# Reviewing a minibinder against a YdhG-like protein

The target is a YdhG-like domain-containing protein from Actinomycetes.

Target sequence: MTTDWRAARADEVRTLILQADPDITEEIKWRKPSNPDGVPTFSLDGLVCTLETYKDKIKVTFAQGASLPDPGQVLNASLTAGTRRAVDLKENDQLDADAFVELIRAAVAFSRK

Starting binder: PRLSRREIRRRIDRAQERLDREHGPQPGTEAADAVLATPEGRALARRYARMVGVDPDNPDALVYPVMTVWALEAQ

Structure prediction before any mutation:
Amino acid sequence: MTTDWRAARADEVRTLILQADPDITEEIKWRKPSNPDGVPTFSLDGLVCTLETYKDKIKVTFAQGASLPDPGQVLNASLTAGTRRAVDLKENDQLDADAFVELIRAAVAFSRK
Amino acid sequence: PRLSRREIRRRIDRAQERLDREHGPQPGTEAADAVLATPEGRALARRYARMVGVDPDNPDALVYPVMTVWALEAQ
């Protein structure tokens, strides 16, 4: 069996998140038998984003996504709560790494204010 | 008029079962958002928020206590 594309993509995304600012901290939360790996969460003066692995996609959810400048239009999904927005990445989706890092930096700037 | 705790639990369980059929058993924020789509689920999430020390009146943050309590209950 080939390497799980979700694990490789999640690692790439994690690397980009941590690259955006050295003060970002990572904590794995919500481990349970149905998801023993849990969910990486990333914080700087509050929650910045979470990185979830689903059956056929990776989802990065920004806690304050509705308030972030997103000139690269990286955010492509929203959730029930009015402030959360997400980046959903399916197997063959391309991620603009520079635009994604700038979105993370915008989220960090929101947290610091 | 008001639903009992047992009845609220049954409705939430049914919603979770539908999500499990569609997506497989994935303990994620999408499942928590499905709970939050109902008035009963929001009421439960506010109770969970009080249990874990999160503001129950911030609807944008209710997903997190749901995730936390689910993880605790699964242990």

All structures here are computed rather than measured, as is every verdict on binding.

## Gln26Met/Glu30Ala

The binder's loop residue Gln26 rests against target Tyr54. Glu30, in helix 2, packs against that tyrosine, makes a backbone hydrogen bond to it, and forms salt bridges with target Lys57 and Lys59. This mutant is predicted to bind far worse than the starting design, which remains the reference. The mutant has no reliable pose. Lost charge pairing is a likely cause, though Met26 may contribute.

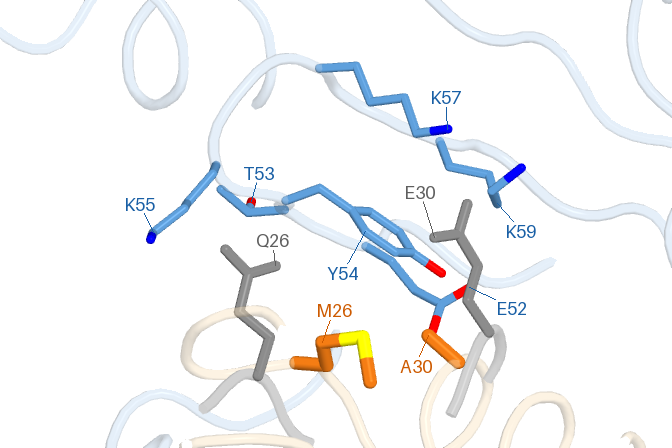
Glu30Ala and Gln26Met near target Tyr54, Lys57 and Lys59, with old side chains gray, new ones orange and target residues blue. Each close-up shows one of several predicted models, with close polar atoms joined by dashes; some don't hold up in repeat predictions, and the text doesn't count them.

## His23Asp/Thr29Trp/Val63Glu

His23, in binder helix 1, grazes target Lys55. Thr29, in helix 2, hydrogen-bonds to the target strand at Glu52 and Tyr54, while Val63, in helix 4, touches target Arg84. Predicted binding is far worse, with no dependable placement. Tryptophan may be too large to sit so near the strand, but its effect is not isolated.

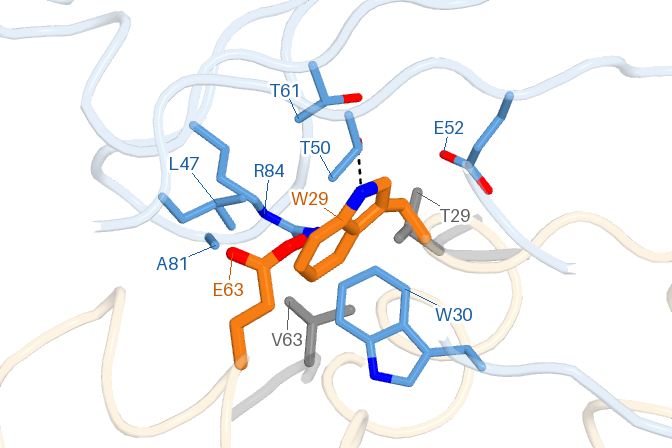
Thr29Trp and Val63Glu with target Trp30, Glu52 and Arg84.

## Pro27Asp/Val63Glu

The binder's loop residue Pro27 lies against target Lys32 and Asn35, and Val63 against target Arg84. With both made acidic, the design is predicted to bind much worse. Its position is uncertain. Nearby positive charges may not compensate for losing two nonpolar side chains.

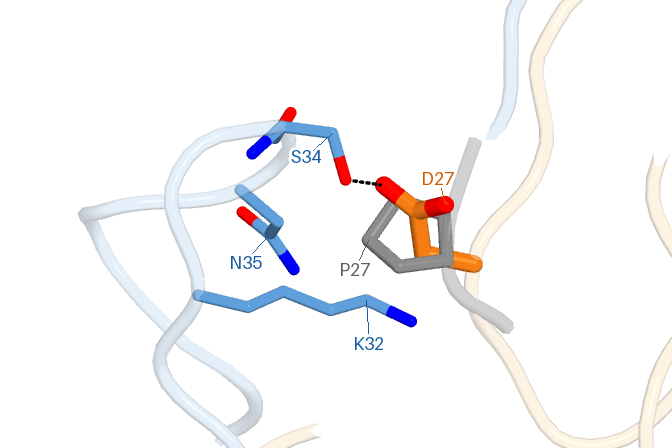
Pro27Asp beside target Lys32, Ser34 and Asn35.

## Gln26Trp/Glu30Ile/Ala74Val

Binder Gln26 and Glu30 both touch target Tyr54, and Glu30 pairs with the two strand lysines. Ala74, in helix 4, brushes target Lys32 and Pro33. The mutant is predicted to bind far worse, and its contacts cannot be trusted. Added hydrophobic bulk probably cannot substitute for salt bridges.

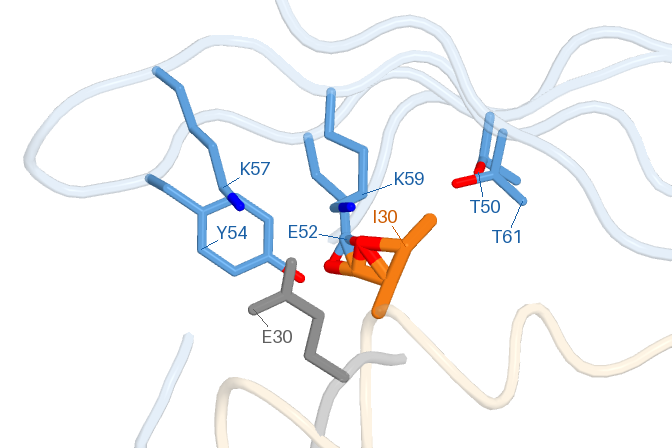
Glu30Ile facing target Tyr54, Lys57 and Lys59.

## Thr29Tyr/Glu30Lys

These neighbors hold binder helix 2 against target Glu52, Tyr54, Lys57 and Lys59. Replacing both makes predicted binding far worse. No convincing complex emerges. The target's lysines plausibly repel Lys30, and Tyr29 may crowd the strand.

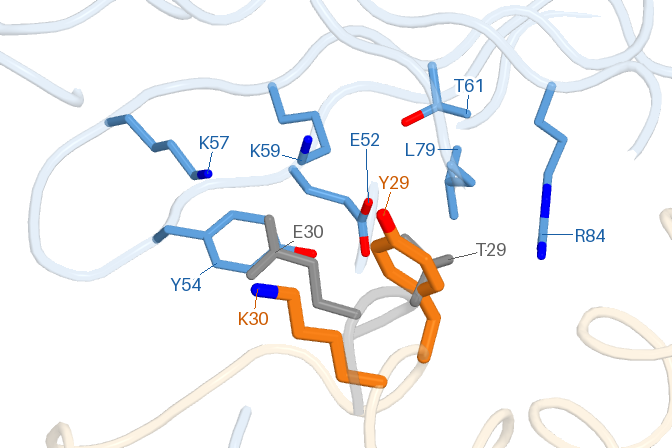
Thr29Tyr and Glu30Lys among target Glu52, Tyr54, Lys57 and Lys59.

## Glu30Val/Ala74Leu

Binder Glu30 reaches target Lys57 and Lys59, whereas Ala74 only skims target Lys32 and Pro33. This mutant is predicted to bind much worse, leaving the pose unresolved. Short, uncharged valine is the likelier culprit because it replaces the better-connected residue.

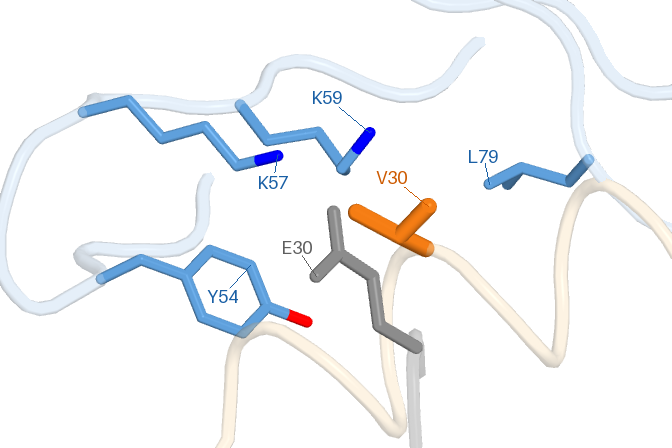
Glu30Val, overlaid on the reference pose, near target Tyr54, Lys57 and Lys59.

## Gln26Ile/Met67Ser

Each original residue touches a target aromatic ring: Gln26 meets Tyr54, and Met67, in helix 4, meets Trp30. The prediction is for far worse binding, without a settled pose. Small, polar serine probably leaves the tryptophan less covered, while branched isoleucine may distort the binder loop.

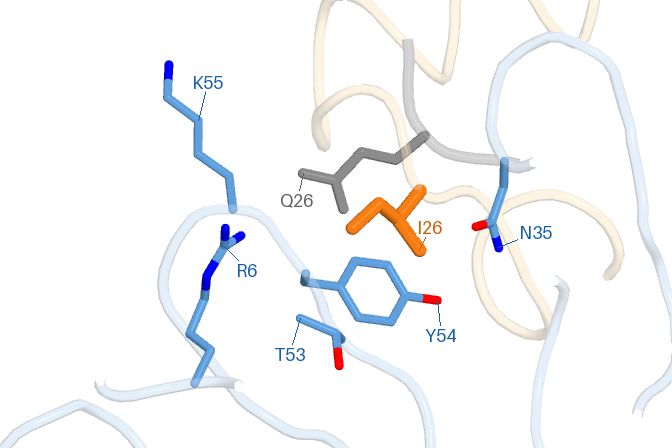
Gln26Ile near target Asn35, Thr53, Tyr54 and Lys55.

## Thr29His/Met67Trp

Binder Thr29 hydrogen-bonds to target Glu52 and Tyr54, and Met67 lies on target Trp30. With rings at both positions, the mutant is predicted to bind far worse. It cannot be placed reliably, so crowding at either site is only a possible explanation.

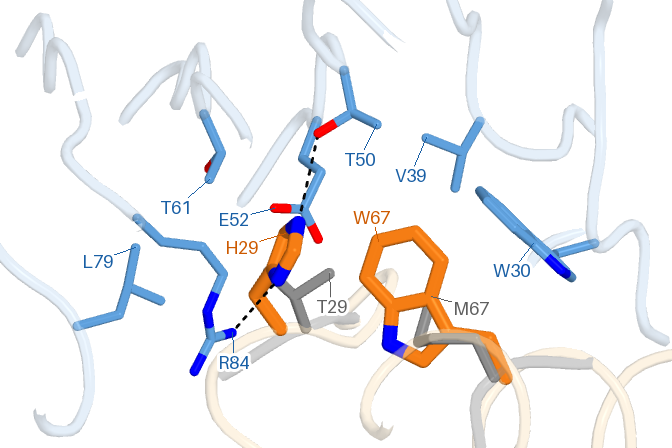
Thr29His and Met67Trp with target Trp30, Val39 and Glu52.

## Gln16Leu/Thr29Ser/Pro65Leu

Of these binder residues, only Thr29 steadily contacts the target, at Glu52 and Tyr54. Gln16 sits in helix 1 and Pro65 in helix 4. The mutant is predicted to bind better and becomes the reference, carrying all three replacements forward.

Ser29 keeps threonine's hydrogen bonds but not its packing against Glu52. Binder Asp60 trades packing against target Thr83 for another hydrogen bond to it, and gains packing and a salt bridge with target Arg84. Binder Gln75 loses its hydrogen bond to the backbone of target Arg31. Removing proline may regularize helix 4 and reposition Asp60, but no single replacement can be credited.

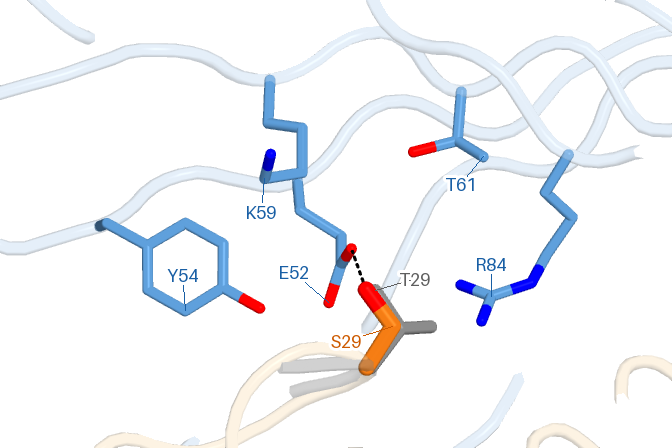
Thr29Ser beside target Glu52 and Tyr54.

## Glu30His/Asp60Pro

Binder Glu30 pairs with target Lys57 and Lys59, while Asp60, in helix 4, engages the target loop at Gly82, Thr83 and Arg84. Against the new reference, predicted binding is far worse. No trustworthy pose remains, plausibly because both acids are gone.

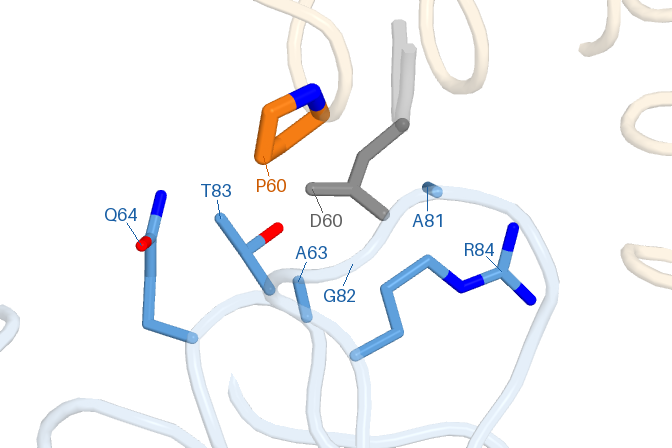
Asp60Pro by target Gly82, Thr83 and Arg84.

## Asp33Tyr/Trp70Asp

Asp33, in binder helix 2, forms a salt bridge with target Arg84. Trp70, in helix 4, lightly touches target Lys32. This mutant is predicted to bind much worse, and its arrangement is unclear. Losing the bridge may matter, as may removing a large ring that could support the binder's fold.

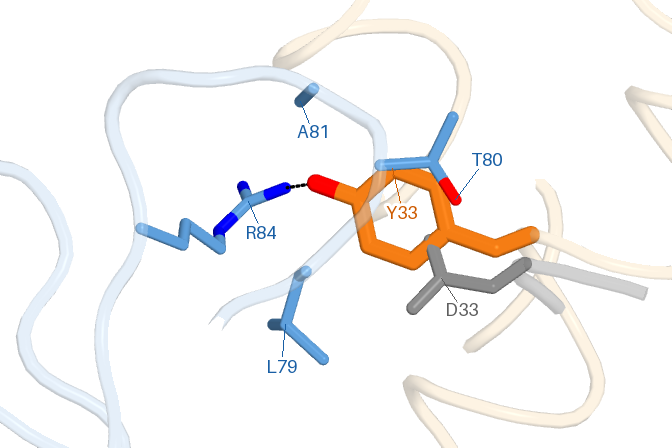
Asp33Tyr near target Leu79, Ala81 and Arg84.

## Thr68Ile/Trp70Glu

On binder helix 4, Thr68 hydrogen-bonds to target Trp30, and Trp70 just reaches target Lys32. Far worse binding is predicted, with no credible pose. Isoleucine cannot make threonine's side-chain hydrogen bond, but this mutant shares an acid at position 70 with the preceding one, casting suspicion on that change.

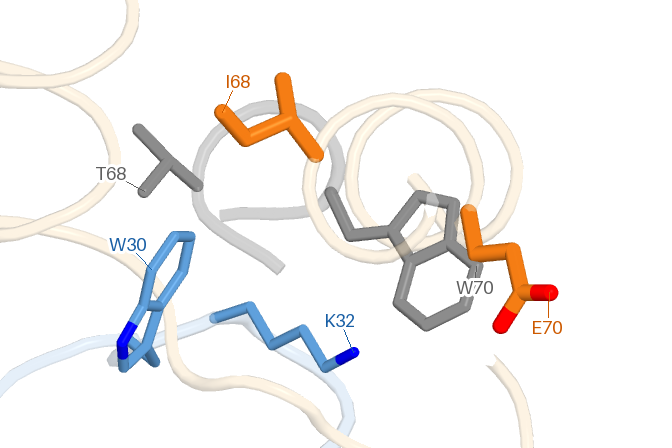
Thr68Ile and Trp70Glu with target Trp30 and Lys32.

## Gln26Asp/Glu30Leu

Binder Gln26 and Glu30 lean on target Tyr54, with Glu30 also bridging to target Lys57 and Lys59. The mutant is predicted to bind far worse. Here the contacts can be read: Asp26 still touches Tyr54 and adds a backbone hydrogen bond to target Lys32. Leu30 keeps the backbone hydrogen bond and packing but loses both salt bridges. This suggests that the charge at position 30 matters, despite nearby target Asp88, although Asp26 may share the blame.

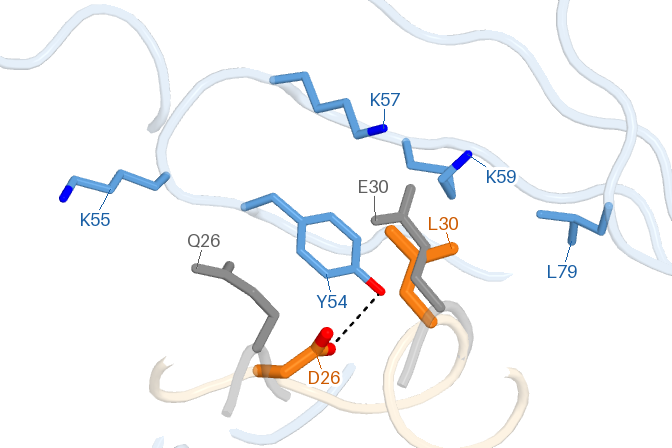
Glu30Leu and Gln26Asp around target Tyr54, Lys57 and Lys59.

## Pro27Tyr/Ala74Glu

In the reference, binder Pro27 makes a backbone hydrogen bond to target Tyr54, and Ala74 sits against target Lys32 and Pro33. Predicted binding is about unchanged, so neither replacement is kept. Tyr27 exchanges the hydrogen bond for packing against Tyr54. Glu74 retains alanine's contacts and adds hydrogen bonds to target Ser34. Gains and losses may cancel, or both may be small.

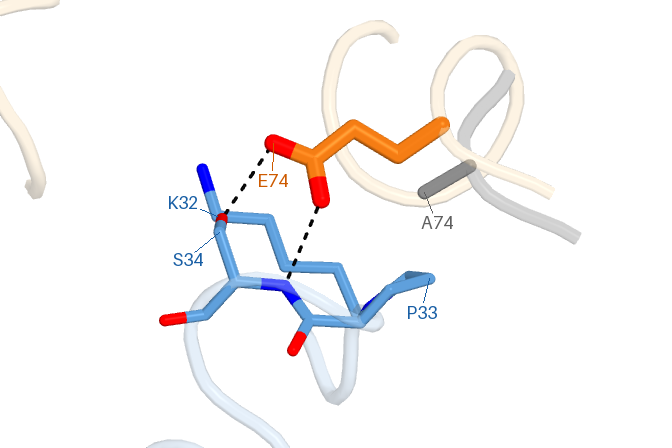
Ala74Glu alongside target Lys32, Pro33 and Ser34.

## Glu30Pro/Asp60Gly

Binder Glu30 bridges to target Lys57 and Lys59, and Asp60 to target Arg84. The mutant is predicted to bind far worse, with its placement in doubt. Neither new residue is charged, so the missing salt bridges are again a likely cause.

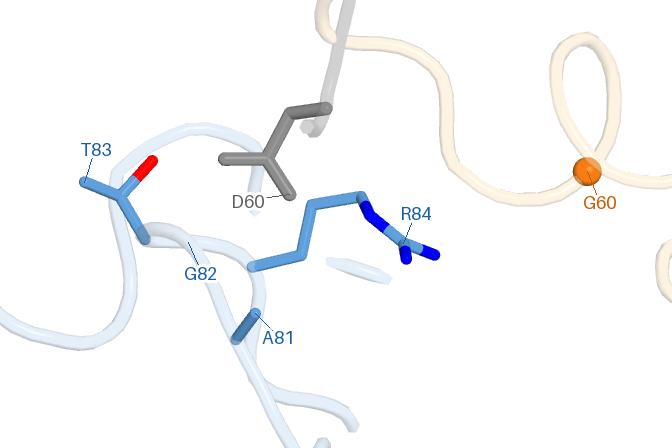
Asp60Gly, overlaid on the reference pose, near target Gly82, Thr83 and Arg84.

## Asp13Phe/Ala15Ile

Both positions lie in binder helix 1, without sustained target contact. The mutant is predicted to bind better and takes over as the reference. Neither new side chain steadily touches the target. Elsewhere, binder Gln26 gains a backbone hydrogen bond to target Lys32, Pro27 settles against target Glu52 and Thr53, and Ala74 leaves target Pro33. Altered packing within the binder could shift its loop, but the contacts do not establish a cause.

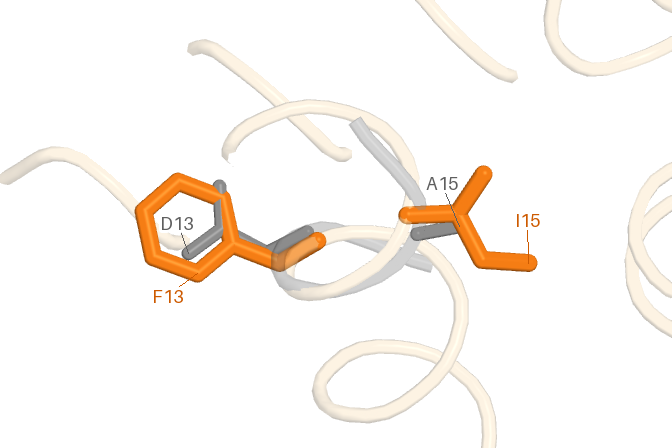
Asp13Phe and Ala15Ile, with no target residue near enough to appear.

## Val35Leu/Thr68Arg

Val35, in binder helix 2, makes no lasting target contact, while Thr68 hydrogen-bonds to target Trp30. Better binding is predicted, and both replacements are kept. Leu35 also stays off the interface, Arg68 merely grazes Trp30 without the hydrogen bond, and binder Ala74 stops packing against target Lys32. The contacts do not explain the gain, though both new residues generally suit a helix better than their beta-branched predecessors.

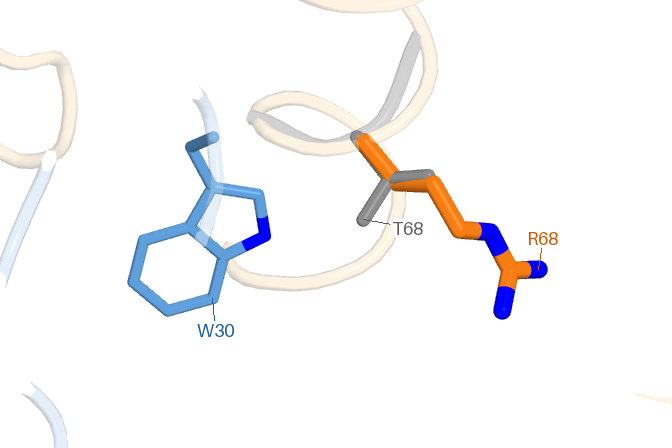
Thr68Arg beside target Trp30.

## Asp13Phe/Ala15Ile/Gln16Leu/Thr29Ser/Val35Leu/Pro65Leu/Thr68Arg

The best design combines these replacements and is predicted to bind far better than the start, with a confidently modelled interface.

Final binder: PRLSRREIRRRIFRILERLDREHGPQPGSEAADALLATPEGRALARRYARMVGVDPDNPDALVYLVMRVWALEAQ

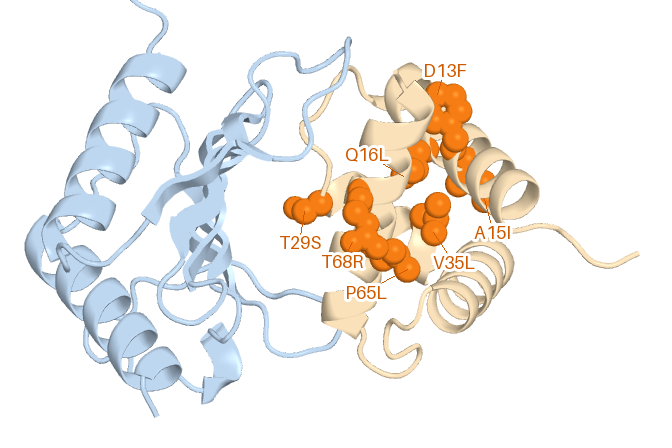
The final complex, with the target pale blue, the binder pale orange and replaced side chains as orange spheres.

The predictions favor a binder that lays residues 26 to 30 along target Glu52 to Tyr54, with backbone hydrogen bonds and a small hydroxyl side chain at position 29. They also favor acids facing the target's positive charges: binder Glu30 at Lys57 and Lys59, and binder Asp33 and Asp60 at Arg84. Helix 4 supplies largely nonpolar packing, with Tyr64, Met67 and Ala71 covering target Trp30, Val63 meeting target Arg84, and Trp70 meeting target Lys32.

The predictions argue against removing those acids, replacing Gln26 or Met67, putting a ring at 29, or putting an acid at 63 or 70, although none of these changes is tested alone. Every predicted gain preserves the central contacts and adds a hydrophobic residue at a helical position off the interface, which may help hold the binding face in shape.